# Fitting a nanobody to the surface of ArsD

The surface this nanobody covers on ArsD, the arsenical resistance operon trans-acting repressor from Syntrophaceae, spans helices, a strand and a loop. It mixes hydrophobic side chains with charged ones. All structures and outcomes here are computed, so binding is predicted rather than measured.

Target sequence: MKTRSSIVRIFTAPLQFPCGPGTTCCSIGQSEETVNALVAAVEDLGVSVKVHNIEGDGDDLIRRFPSASDLLREFGPGITPILILNDDVVAMGVSTPEDARTVIREKLGQ

Starting nanobody: QVQLQESGGGLVQAGGSLRLSCAASGSISKHDMMGWYRQAPGKQREFVAISFRFFEYSAGSVKGRFTISRDNAKNTVYLQMNSLEPEDTAVYYCNVREHSRSYWGQGTQVTVSA

Computed backbone of the complex, before any changes:
């Protein structure tokens, strides 16, 4: 039996280089290309996916997910992207589309 | 219901290495968050590293020198500490988070001499 009400939310951060422009040693956040690849991989499982930037619409919205909001406050934006399935944090710092797909597929029982 | 046992602390010279271990007993999922924190005398406890599913993440102050790893079959998390500095001297605590519950070990002392 498939769940049709599932929503995956991906909380992202803007790509930044805290050590200075053009440095790769401490980049934070995600490029648009990285985000698009994560979305495509998860949508391929047949679930609704929404992306929220923590410096944009995600700034207030993440407060509706206390577990994610608390983690972000404790560890900072380096734990983005944060994947939430319905109300539960299921992944942080997901680095590849295949990892994102694997986590969501497991949680959906597919 | 979860008990945590840290080991591997001790006295080491600056530039040296140590490997901390934390074995969890009791009911723990391979998907629970495990991590390391430390507290130096007179200072607040600070985050060192966490492991959650495919994700390992370290605090900026130890990035590149400390590496967290996990053996899910043994319910054990490790902290490999390289290029140790006197400022790394602290009691190191293992932490496991299970939903809304947080479990802490008793800590293991790491002392780095100049």

Numbering runs sequentially along each chain, with no antibody scheme. Replacements are always in the binder, and each variant is built on the running best and compared with it.

## 1. R53T

Problem: What happens when R53T shortens a CDR2 side chain and removes its charge?

Solution: The variant ranks worse. Arginine forms a salt bridge with target E106 and lies against V103. Threonine keeps V103, touches A91 and hydrogen-bonds to the V90 backbone, while neighboring contacts adjust. These gains apparently cannot make up for the lost charge pair.

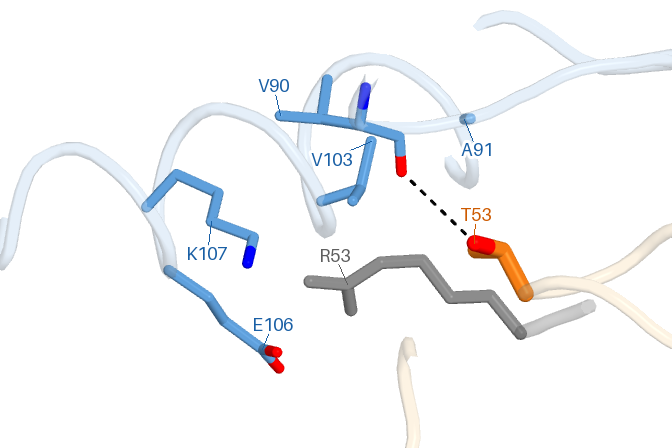
R53T near target V90, V103 and E106, with the old side chain gray, the new one orange and target residues blue. In every panel, a dashed line is a polar contact in that particular model; the text counts only contacts that most of the models share.

## 2. H31N, R53N, F55L, Y57Q

Problem: How does H31N in CDR1 fare alongside R53N, F55L and Y57Q in CDR2?

Solution: It ranks far worse. N31 loses histidine's hydrogen bond to target E106, and N53 trades the salt bridge for a hydrogen bond to the V90 backbone. Without their rings, L55 loses target G93 and Q57 loses I79. The interface thins in several places, so no single replacement takes the blame.

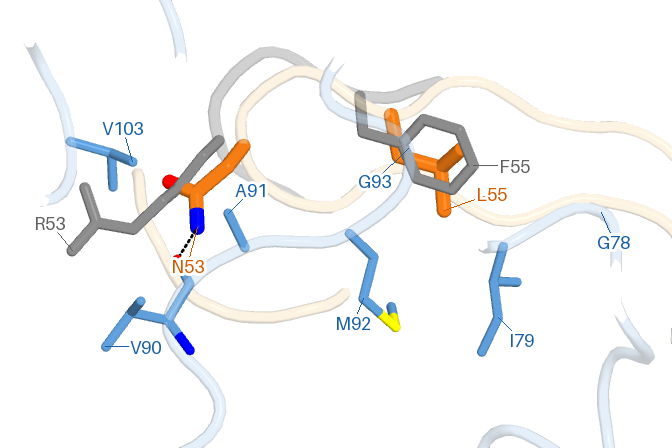
F55L and R53N near target I79, V90, M92 and G93.

## 3. R53L, F54N, Y57S, R97T

Problem: What do R53L, F54N and Y57S in CDR2 do together with R97T in CDR3?

Solution: By the model, binding is far less likely, and no reliable pose emerges. The original arginines pair with target E106 and E74, while the rings cover the areas around V103 and I79. Removing charge and bulk together plausibly leaves too little to anchor the binder.

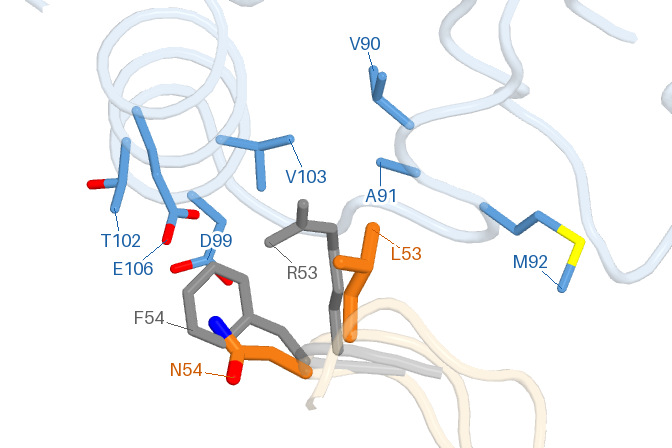
R53L and F54N overlaid on the earlier pose, near target D99, V103 and E106.

## 4. I50K

Problem: How does CDR2 respond to I50K?

Solution: The replacement is computed to be strongly unfavorable. Isoleucine rests against target F75, whereas the lysine variant cannot be placed with confidence. A likely reason is the cost of burying a charge in a hydrophobic contact.

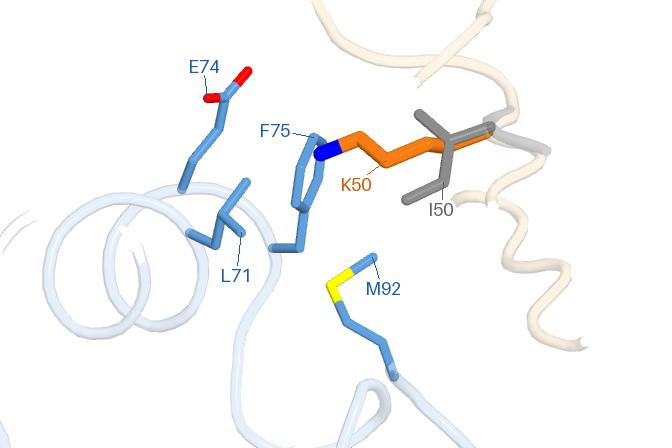
I50K overlaid on the earlier pose, near target L71, E74 and F75.

## 5. R53I, F54A, F55D, Y57H

Problem: What follows from rewriting CDR2 with R53I, F54A, F55D and Y57H?

Solution: The ranking falls sharply, and the pose becomes uncertain. The salt-bridging arginine is gone, and aspartate replaces a ring that covered target I79, M92 and G93. A charge probably suits that nonpolar patch poorly, though its effect is not isolated.

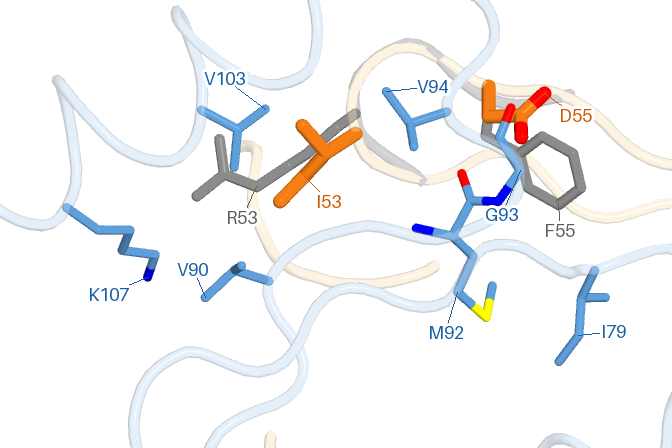
F55D and R53I overlaid on the earlier pose, near target I79, M92 and V103.

## 6. M33L

Problem: What does M33L, a swap of hydrophobic side chains in CDR1, do?

Solution: It ranks better and becomes the running best. Methionine sits against target L71 and M92; leucine only grazes those and F75, while the binder's framework Y37 gains contact with F75. The less flexible leucine may help its neighbors settle, but the contacts do not clearly explain the gain.

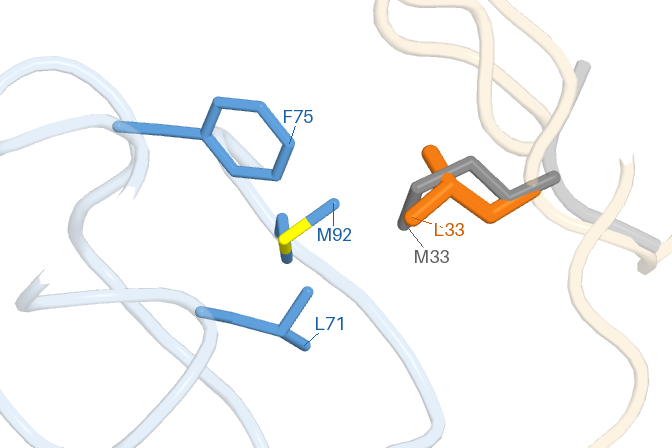
M33L near target L71, F75 and M92.

## 7. I50Y

Problem: With L33 in place, how does I50Y fare in CDR2?

Solution: This variant is far less likely to bind, by the model. Isoleucine's contact with target F75 gives way to an unresolved pose. Tyrosine and lysine are both longer and more polar than isoleucine, suggesting a snug, hydrophobic space.

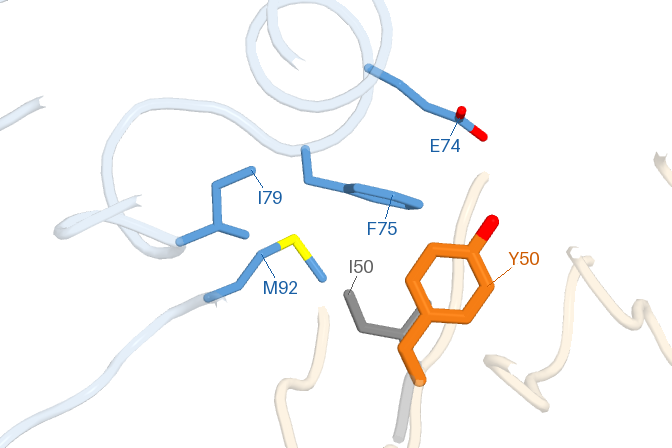
I50Y overlaid on the earlier pose, near target F75, I79 and M92.

## 8. H31K

Problem: What comes of adding a positive charge to CDR1 with H31K?

Solution: The ranking stays about level, so H31 remains. In the running best, histidine only brushes target E106 and K107. Lysine lies against K107 but brings like charges together, and the two effects may cancel.

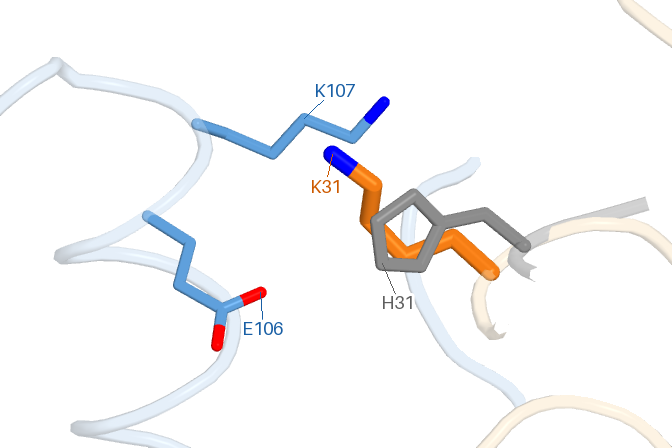
H31K near target E106 and K107.

## 9. K30S

Problem: What about removing a CDR1 charge with K30S?

Solution: The change is computed to be roughly neutral and is not kept. Lysine makes only a glancing contact with target E106, and serine has no consistent partner, so little seems to be at stake.

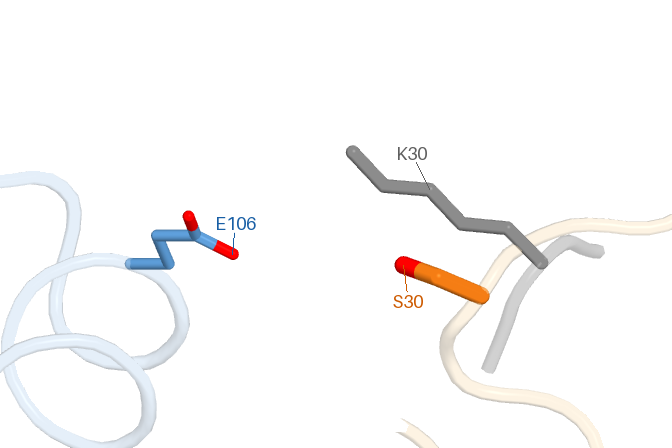
K30S near target E106.

## 10. R53I, F54W, F55W, R97E

Problem: How do R53I, F54W and F55W in CDR2 combine with R97E in CDR3?

Solution: They rank far worse, with no dependable pose. Neither new residue at 53 or 97 can pair with a glutamate, and E97 could repel target E74, arginine's former partner. The tryptophans may also crowd the surface that the phenylalanines covered.

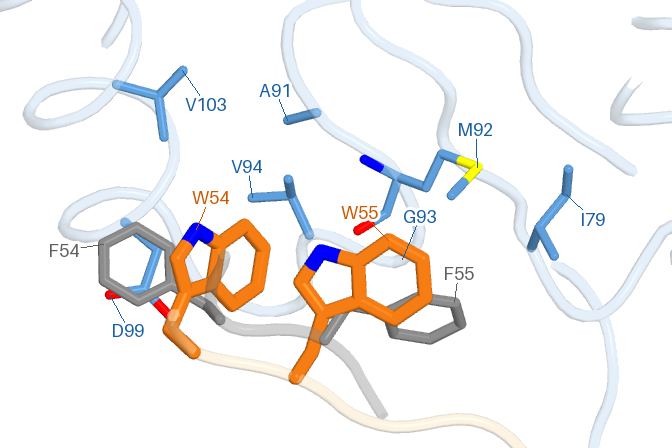
F54W and F55W overlaid on the earlier pose, near target I79, M92 and V103.

## 11. F52A

Problem: What is the effect of trimming a CDR2 ring with F52A?

Solution: The model finds it unfavorable. Phenylalanine spans target V90, A91 and M92 on the strand, while alanine scarcely reaches M92. The binder's L33 moves closer to M92, but apparently cannot replace the ring's broad cover.

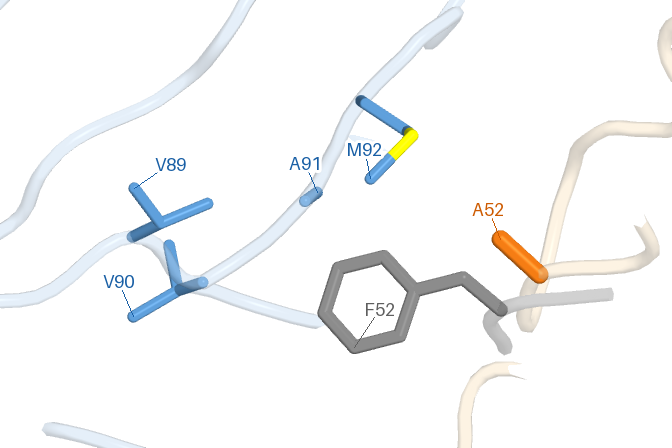
F52A near target V90, A91 and M92.

## 12. H31F, R53P, F54L, S102E

Problem: What happens with H31F in CDR1, R53P and F54L in CDR2, and S102E in CDR3?

Solution: Predicted binding becomes much less likely, and the placement is unreliable. Proline cannot keep arginine's salt bridge to target E106 and may distort the loop. That makes it a suspect, but the other replacements are not tested separately here.

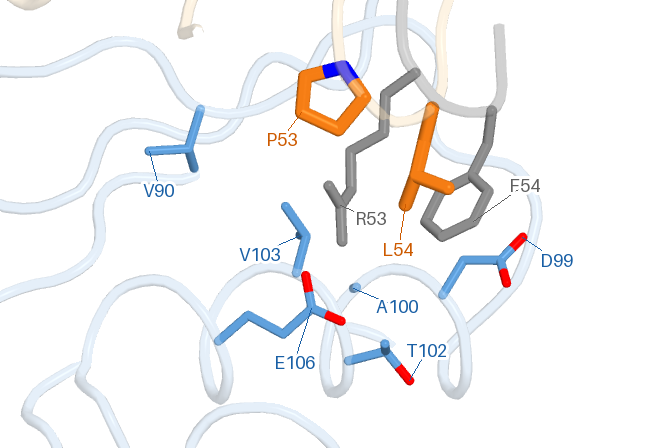
F54L and R53P near target D99, V103 and E106.

## 13. K30N, I50V, F52I, R53L

Problem: How does K30N in CDR1 fare with I50V, F52I and R53L in CDR2?

Solution: The combination is computed to be very unfavorable and yields no trustworthy pose. The original CDR2 residues meet target F75, the strand and E106. Their replacements are hydrophobic but smaller, so they may reach too little of this surface.

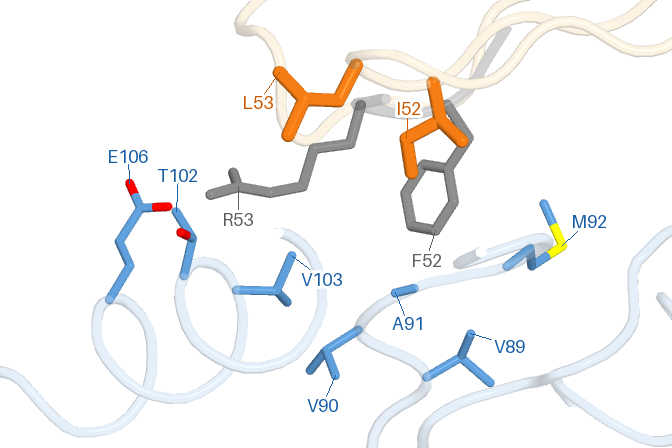
F52I and R53L overlaid on the earlier pose, near target V90, M92 and E106.

## 14. K30N, H31F, R53Y, F54I

Problem: What results from K30N and H31F in CDR1 plus R53Y and F54I in CDR2?

Solution: The variant ranks far worse. F31 gains packing against target V103 and K107, but Y53 offers E106 a hydrogen bond in place of a salt bridge, and I54 loses V103. The binder's unchanged F55 also leaves I79, M92 and G93 for A91 and V94. These losses seem to outweigh the new contacts.

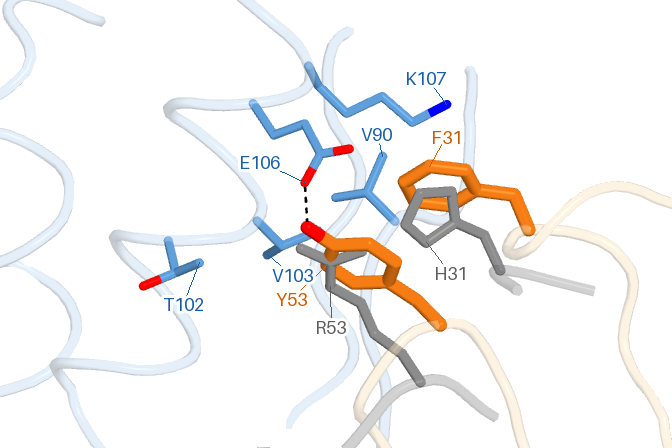
R53Y and H31F near target V103, E106 and K107.

## 15. L33S, R53V, F54V, R97K

Problem: What do L33S, R53V, F54V and R97K, spread across the three CDRs, do?

Solution: Binding is far less likely, by the model, which settles on no clear pose. K97 preserves the charge that paired with target E74, but V53 has none for E106, and S33 and V54 reduce hydrophobic bulk. The result says little about lysine alone.

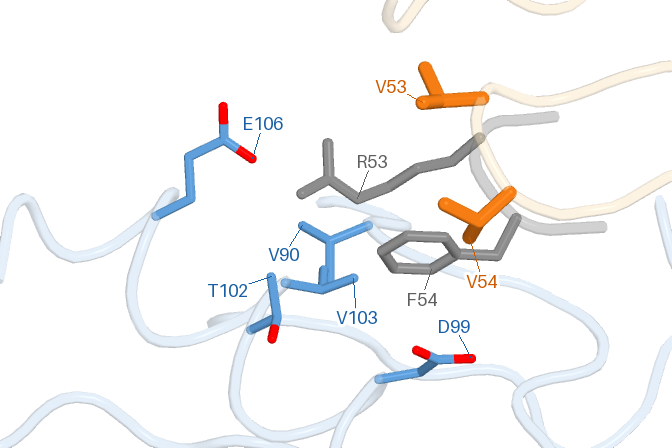
F54V and R53V overlaid on the earlier pose, near target D99, V103 and E106.

## 16. K30S, H31F, F54L, H99G

Problem: How do K30S and H31F in CDR1 fare with F54L in CDR2 and H99G in CDR3?

Solution: This set ranks better, and all of it joins L33 in the running best. F31 lies against target V103 and K107, where histidine only skimmed the helix. L54 gives up V103 and just brushes D99, while S30 and G99 have no steady partners. The binder's Y37 loses F75, but its R53 now pairs with both D99 and E106.

The new ring and added salt bridge may explain the gain, though neither is isolated. F31 also appears in variants 12 and 14, both of which lack R53.

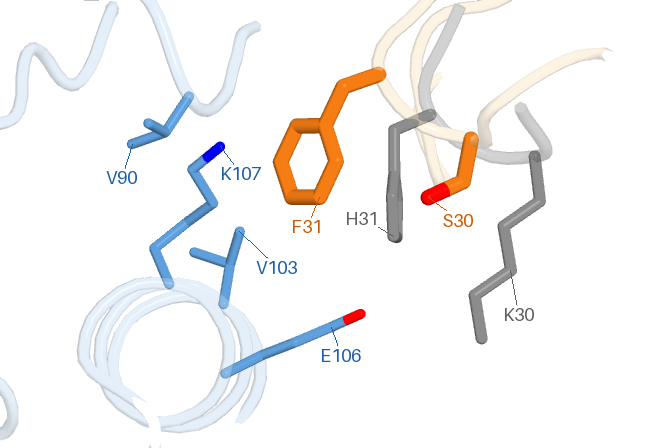
H31F and K30S near target V103, E106 and K107.

## 17. S30R, F52A, R53V, S100T

Problem: What follows from S30R in CDR1, F52A and R53V in CDR2, and S100T in CDR3?

Solution: The ranking drops steeply, and the pose shifts. R30 takes over pairing with target E106, but V53 keeps only the V103 contact, A52 leaves most of the strand uncovered, and the binder's Y57 loses G78 and I79. T100 makes no steady contact. A relocated salt bridge apparently cannot offset these losses.

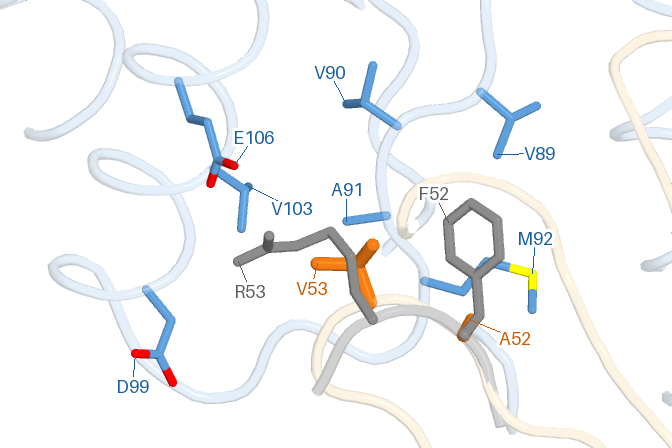
R53V and F52A near target V90, M92, D99 and E106.

## What this target asks of a binder

The best design overall is variant 16, carrying K30S, H31F, M33L, F54L and H99G. It ranks better than the start and has a confidently predicted interface.

Final nanobody: QVQLQESGGGLVQAGGSLRLSCAASGSISSFDLMGWYRQAPGKQREFVAISFRLFEYSAGSVKGRFTISRDNAKNTVYLQMNSLEPEDTAVYYCNVREGSRSYWGQGTQVTVSA

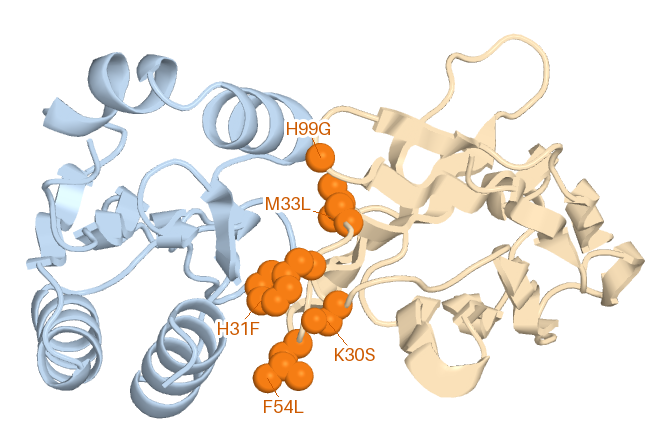
The final complex, with the target pale blue, the binder pale orange and side chains that differ from the start as orange spheres.

The predictions favor a hydrophobic center with charge pairs beside it. Binder L33, F47 and I50 gather around target F75, with compact aliphatic side chains preferred at 33 and 50. Rings cover the rest: F52 on the V89 to M92 strand, F55 on I79, M92 and G93, Y57 on G78 and I79, and F31 on V103 and K107.

The target's acidic residues are met by binder R53, which reaches D99 and E106, and by R97 and Y37, which engage E74. Every variant that replaces R53 ranks lower, while positions 55, 57 and 97 change only in combinations, so their individual worth is less certain. Position 30 looks tolerant, and 54 can take leucine in the final context.

The model disfavors removing the charge at 53, trimming the ring at 52, and placing a longer, charged or polar side chain at 50.